The target is an F-box domain protein: MTEFTFVQTCTACPEQYEVFSNGIQVGYLRLRHGHFRVDYPDCGGETIYSANTKGDGYFEDDERGFFLEEATKAIKAKLLSIEQEITFDDQD

Our starting binder is a nanobody, numbered sequentially along its chain: QVQLQESGGGLVQAGGSLRLSCAASGFTGPIIGLGWYRQAPGKEREFVAAIFITGSIKYADSVKGRFTISRDNAKNTVYLQMNSLKPEDTAVYYCAAITYREDKLKRYWGQGTQVTVSS

The predicted pose of the binder on its target:
């Protein structure tokens, strides 16, 4: 089972996290101007989830849990999809 | 600078055991898989085992039940415990790392460590 560590890097404007698996950054989460974005593996990477939120620069209490769970799901799905692309033939 | 440093190779009698280690350093992106390949004289390099960031593990059929791959999360190090060694396991064992960034898979190789299994 993959275990993620969320490190909040900014509390508001934006509410922002870096997400780690085994000490390796695998995600970046940002809520700014009512838009929540999850990038893989870090800021400026591939956006793998986005949504509009009630909170503008930080989540309202009734939505934070949902969106952090959605971020976890998106990162897990991305990692599994990459794993499926890997071949074990000697490529180089 | 990306580096994969293998250790633990050597000479062992058939039926014996060895434990290989590979320490990864200098990677700026996520290492999504760490593993081992081997190349015997006159043969193509072949897959042995891999452990993925998801926790998934894969083995080549020829080593299932005899070899065990594991990792040390704190040290970014992967191990290959090789039991019930056979002369056919004689090869240079290469550590391999797989990264994925900007839609590109990349594979990195260590310098290799010699494993010799005598009959």
């Amino acid at each position: 089972m993959t275990e993620f560590t969320f490190v909040q890097t900014c509390t508001a404007c934006p509410e922002q996290y870096e997400v780690f698996s085994n000490g390796i950054q695998v995600g970046y989460l940002r809520l700014r101007h009512g838009h929540f974005r999850v990038d893989y593996p870090d800021c400026g990477g591939e956006t793998i989830y986005s949504a509009n939120t009630k909170g503008d620069g930080y989540f309202e209490d009734d939505e934070r849990g949902f969106f952090l769970e959605e971020a976890t799901k998106a990162i897990k799905a991305k990692l599994l999809s990459i794993e499926q692309e890997i071949t074990f033939d000697d490529q180089d | 600078q990306v580096q994969l440093q293998e250790s633990g190779g050597g000479l062992v009698q058939a039926g014996g055991s060895l434990r290989l280690s590979c320490a990864a350093s200098g990677f700026t992106g996520p290492i999504i898989g760490l593993g081992w390949y081997r190349q015997a004289p006159g043969k193509e390099r072949e897959f042995v085992a891999a452990i993925f960031i998801t926790g998934s593990i894969k083995y080549a059929d020829s080593v299932k039940g005899r070899f065990t791959i594991s990792r040390d999360n704190a040290k970014n190090t992967v191990y290959l415990q090789m039991n019930s060694l056979k002369p056919e396991d004689t090869a240079v064992y290469y550590c391999a790392a797989i990264t994925y960034r900007e839609d590109k898979l990349k594979r990195y190789w260590g310098q290799g460590t010699q494993v010799t299994v005598s009959s």

Every structure here, and every gain, loss or lack of change in binding, is a computed estimate rather than a measurement.

## Variant 1: Y100P/R101T

We begin in CDR3 with Y100P/R101T, which is predicted to diminish binding. The binder's Y100 rests against target I82 and makes a backbone hydrogen bond to target Y40, while R101 lies against target P41 and forms a salt bridge with D42. Proline only grazes Y40, and threonine finds no steady partner. Either loss could matter, and the starting design remains our baseline.

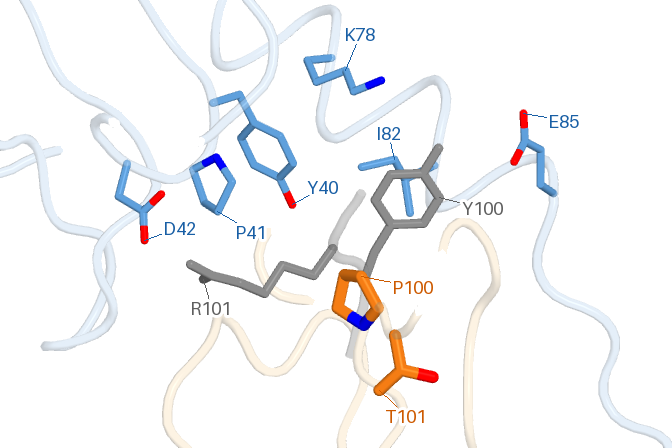
Y100P/R101T near target Y40, P41, D42 and I82, with old side chains in gray, new ones in orange and target residues in blue. Only one of the repeated predictions is pictured each time, with dashes for its possible hydrogen bonds; the discussion ignores those that don't recur across predictions.

## Variant 2: I53L/D103G

I53L/D103G leaves predicted binding about the same. In CDR2, leucine keeps target S21 and L79 but loses I24. In CDR3, glycine removes a negative charge from beside target E46. That sounds helpful, yet the pair brings no net benefit and is set aside.

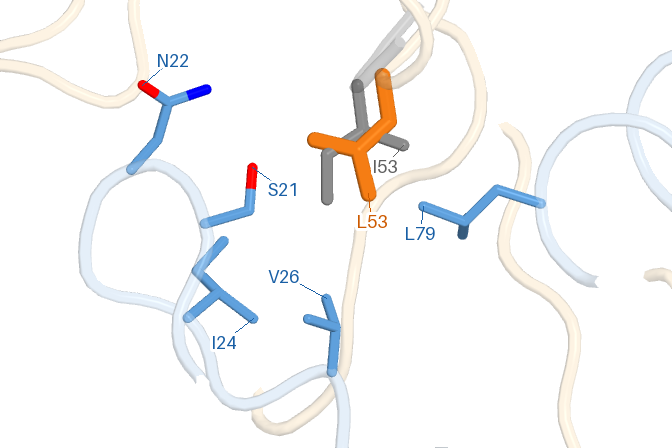
I53L with target S21, I24 and L79.

## Variant 3: I32V/S56N

I32V/S56N is predicted to boost binding. The smaller valine in CDR1 still reaches target I82. In CDR2, asparagine preserves serine's hydrogen bond to target E83 and also nestles against that residue, while binder A50 picks up target F88. A closer fit at E83 may help, though we cannot separate the substitutions. Both enter the baseline.

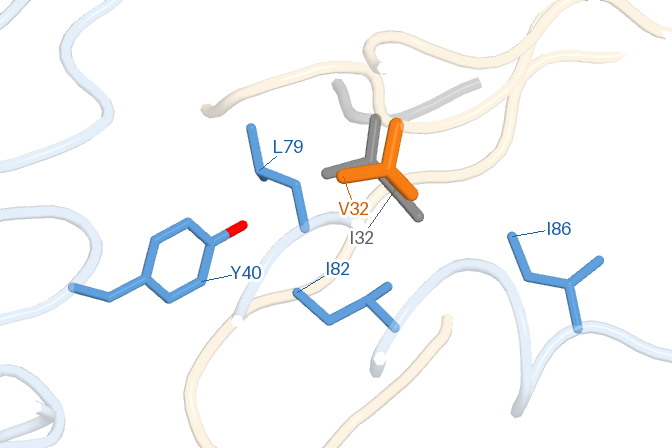
I32V with target Y40, L79, I82 and I86.

## Variant 4: G33M/I53L

With G33M/I53L, predicted binding holds level. Methionine in CDR1 reaches target I86, where glycine had no steady contact. Leucine keeps target L79 but loses a backbone hydrogen bond to T2. Elsewhere, binder R45 gains a salt bridge to target D90, and binder A50 leaves target F88. Gains and losses may cancel, and the baseline stands.

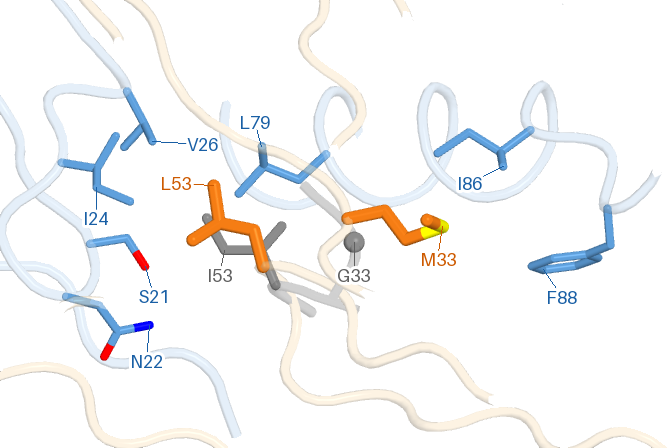
G33M/I53L with target L79, I86 and F88.

## Variant 5: V32A/D103T

V32A/D103T makes little difference to predicted binding. Alanine only skims target I82, which valine contacts more fully, and threonine removes the like-charge pairing with target E46. Binder Y100 switches its hydrogen bonding from target Y40 to K78. Again, removing the aspartate yields no net gain, and we keep neither substitution.

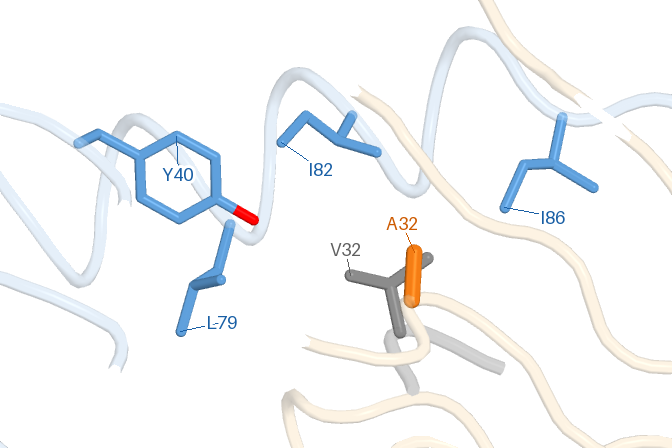
V32A with target I82 and I86.

## Variant 6: G29L/G33M

The CDR1 pair G29L/G33M is predicted to boost binding. Glycine 29 brushes target I24, and leucine adds only a light touch on P41. Methionine again meets target I86. In the framework, Y37 gains a hydrogen bond to the backbone of target F88, and R45 a salt bridge to target D90, although binder Y100 loses its bond to target Y40.

G33M gave no net gain alongside I53L, so L29 may contribute, perhaps by restraining the loop, but its faint contacts do not explain the result. We carry both substitutions forward.

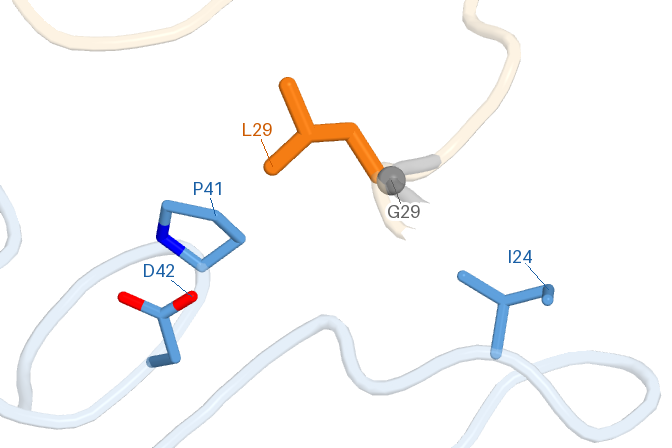
G29L with target I24, P41 and D42.

## Variant 7: T28V/P30Y

Staying in CDR1, T28V/P30Y is predicted to diminish binding. The binder's P30 fits against target I24, V26, Y40 and P41, of which tyrosine retains only P41. Valine loses threonine's glancing contact with I24, and binder R101 loses its salt bridge to target D42. The larger ring probably fits poorly and shifts the binder. We keep the baseline.

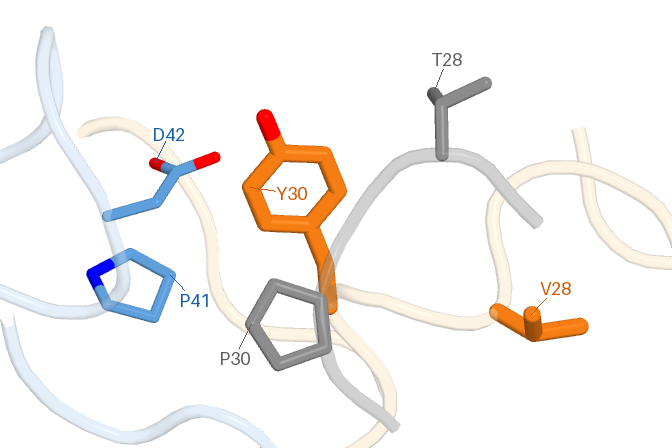
T28V/P30Y with target P41 and D42, the old binder overlaid on the new pose.

## Variant 8: R101E/E102I

For R101E/E102I, the prediction is diminished binding. Glutamate gives up arginine's contact with target P41 and cannot form its salt bridge with the acidic D42. Isoleucine loses the light touch of binder E102 on target G44 and G45. The charge reversal seems the likelier cause, and neither substitution stays.

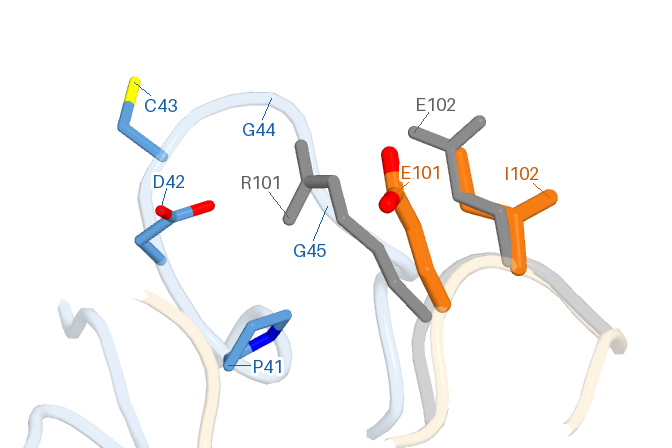
R101E/E102I with target P41, D42, G44 and G45.

## Variant 9: F52Y/R101Y

F52Y/R101Y is expected to diminish binding. Tyrosine 101 still lies against target P41 but has no charge to offer D42. In CDR2, tyrosine 52 keeps target E83 and I86 while losing F88, and binder Y37 also loses its bond to F88. Either site could be responsible, and the baseline is unchanged.

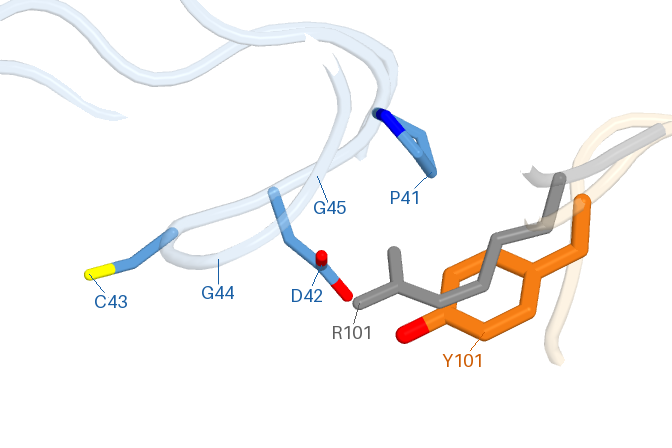
R101Y with target P41 and D42.

## Variant 10: I53L/I98V

I53L/I98V is predicted to have little effect on binding. Leucine still meets target L79, and valine in CDR3 still meets target I86, although binder Y37 loses its hydrogen bond to target F88. These hydrophobic contacts seem to tolerate similar side chains. We stay with the baseline.

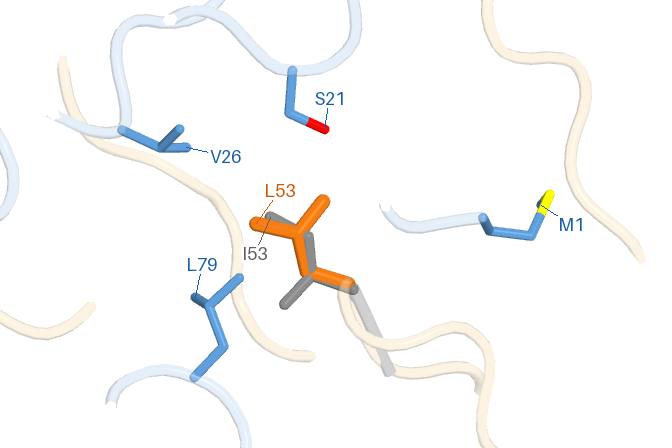
I53L with target M1, S21, V26 and L79.

## Variant 11: P30W/Y100A

P30W/Y100A is predicted to diminish binding sharply. Tryptophan holds target P41 but loses proline's contacts with I24, V26 and Y40. Alanine still touches target I82 but cannot supply tyrosine's hydrogen bond and contact with K78. A new salt bridge from binder D103 to that lysine apparently cannot compensate for disrupting both loops, so the pair is dropped.

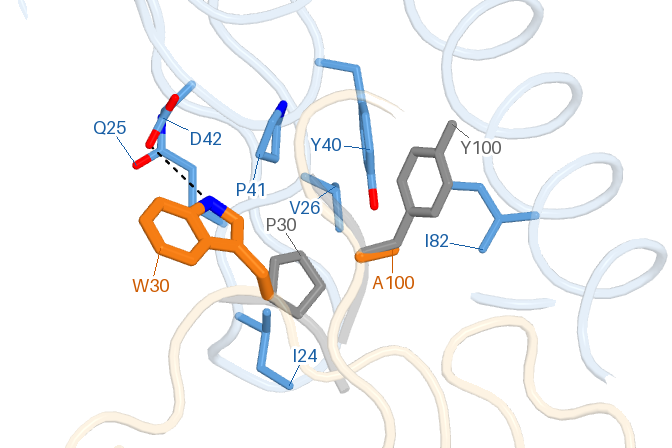
P30W/Y100A with target I24, V26, Y40, P41 and I82.

## Variant 12: E102N

On its own, E102N is predicted to boost binding. Glutamate only brushes target G44 and G45, whereas asparagine settles against G45 and hydrogen-bonds to the backbone of E46. A shorter, neutral amide plausibly suits this acidic stretch, since it can donate a hydrogen bond without bringing a negative charge. The gain comes even as binder Y37 and R45 lose contacts with target D90. E102N joins the baseline.

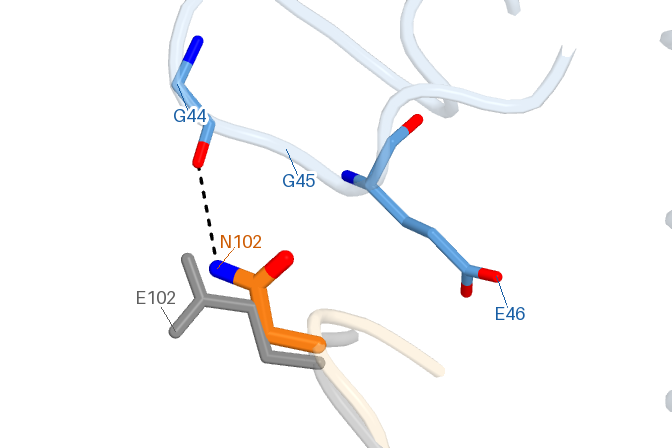
E102N with target G44, G45 and E46.

## Variant 13: V32W/Y100W

With V32W/Y100W, predicted binding is greatly diminished. In the baseline, both positions touch target I82, and Y100 also bonds to target K78. Two tryptophans may overcrowd that space, but the variant cannot be placed reliably on the target, so we have no new contacts to check. The baseline stays.

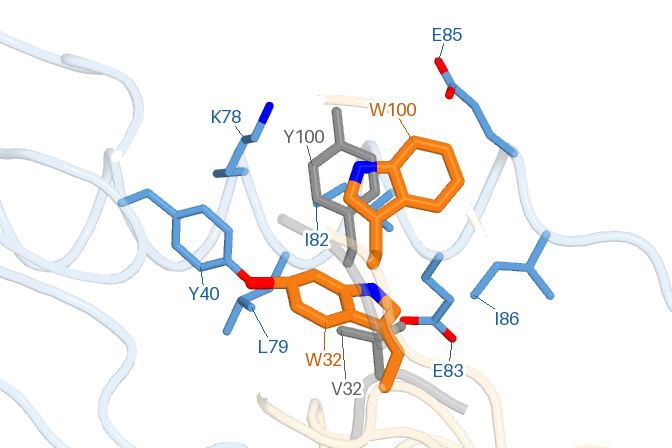
V32W/Y100W with target Y40, K78 and I82.

## Variant 14: L34N/I53L

L34N/I53L leaves expected binding essentially unchanged. Position 34 in CDR1 has no lasting target contact with either side chain. Leucine 53 reproduces isoleucine's contact with target L79 and its backbone hydrogen bond to T2. The interface changes little, and we adopt neither substitution.

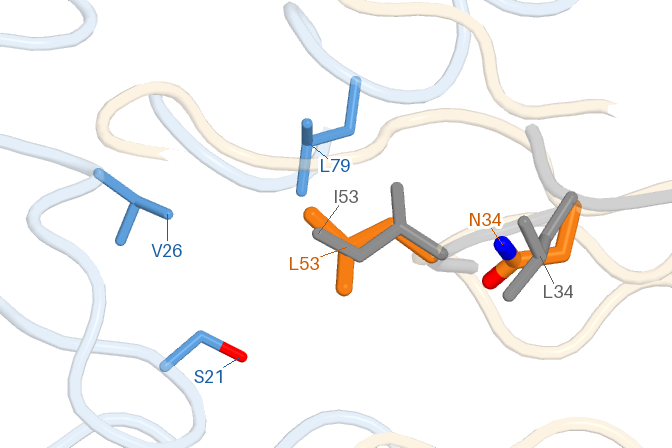
L34N/I53L with target S21, V26 and L79.

## Variant 15: I53T/T54L

In CDR2, I53T/T54L is predicted to diminish binding. Threonine 53 keeps target L79 and gains backbone hydrogen bonding to S21 and N22. Leucine 54 keeps target L79 and L80 and adds F4, but lacks the hydroxyl to bond with E83. Farther away, binder P30, R101 and N102 slip off target V26, P41 and G45, respectively. Those losses may outweigh the new contacts, and we retain the baseline.

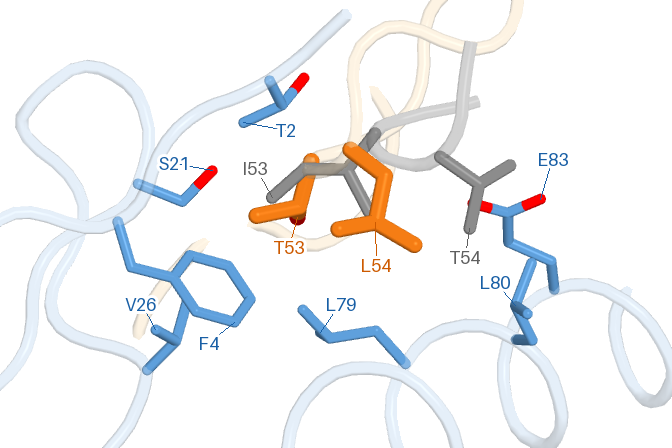
I53T/T54L with target F4, S21, L79, L80 and E83.

## Variant 16: N56H

N56H is predicted to leave binding about where it is. Like asparagine, histidine both leans against target E83 and hydrogen-bonds to it, so it seems able to do the same job. Asparagine stays in the baseline.

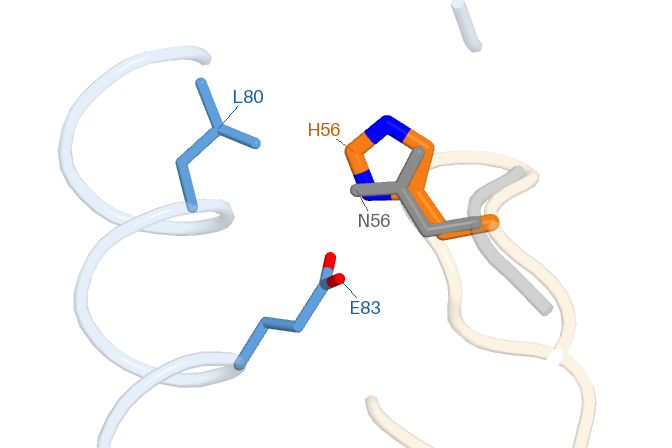
N56H with target L80 and E83.

## Variant 17: L29S/N102G

For L29S/N102G, modelled binding is diminished. Serine keeps only a faint touch on target I24, where leucine also brushes P41 and D42. Glycine loses asparagine's hold on target G45 and the E46 backbone, and binder Y100 trades target K78 for Y40. Given the result for E102N, losing asparagine probably contributes. We keep L29 and N102.

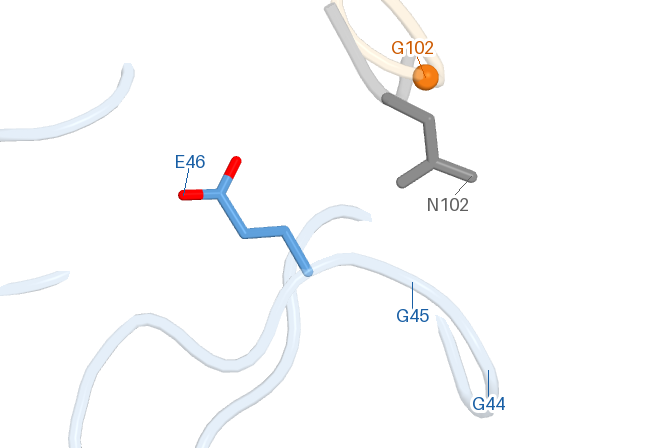
N102G with target G44, G45 and E46.

## Variant 18: R101F/L105I

R101F/L105I, both in CDR3, is predicted to diminish binding. Phenylalanine preserves the contact with target P41 but forfeits the salt bridge to D42. Isoleucine keeps target I86 and adds E85, while binder Y100 loses target K78 and binder N102 loses target G45. The missing positive charge is again a likely contributor, and the baseline holds.

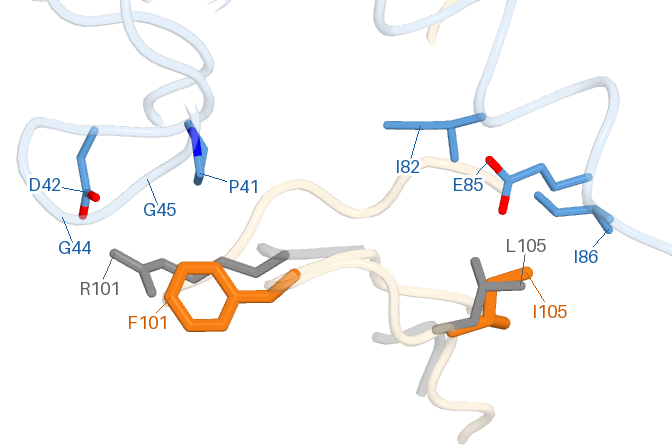
R101F/L105I with target P41, D42, E85 and I86.

## The resulting design

The best design is variant 12, which carries G29L/I32V/G33M/S56N/E102N. Together, these substitutions are predicted to boost binding greatly over the start, with a confidently modelled interface.

Here is its sequence: QVQLQESGGGLVQAGGSLRLSCAASGFTLPIVMLGWYRQAPGKEREFVAAIFITGNIKYADSVKGRFTISRDNAKNTVYLQMNSLKPEDTAVYYCAAITYRNDKLKRYWGQGTQVTVSS

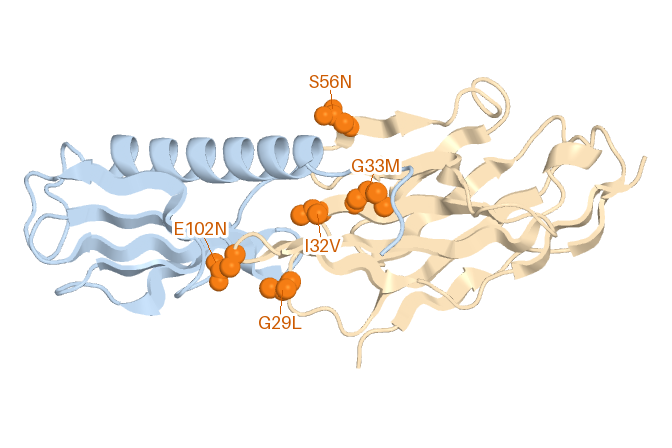
The whole final complex, with the target in pale blue, the binder in pale orange and side chains that differ from the start as orange spheres.

So what does this target want? The predictions favor hydrophobic cover along its L79 to F88 stretch. Binder I53 meets target L79, binder V32 meets target I82, and binder M33, F47, F52, I98 and L105 gather around target I86 and F88. Similar aliphatic side chains appear acceptable at 32, 53 and 98. Beside this surface, target E83 is served by hydrogen-bond donors: threonine at binder position 54, and asparagine or histidine at 56.

Around target Y40 to E46, the predictions favor a compact proline at binder position 30, a positive arginine at 101 for target D42, and a neutral asparagine at 102 for the target backbone. They also favor tyrosine at 100, spanning target K78 and I82, and leucine at 29 in combination with M33. Of the gains, only that of N102 is isolated by a single substitution.

What they disfavor are variants that put large aromatics at 30 or 32, replace Y100 or R101, or strip the polar side chain from 54 or 102. Those warnings all come from paired substitutions, and the most consistent concerns R101: every variant that replaces it loses the salt bridge to target D42 and is predicted to diminish binding.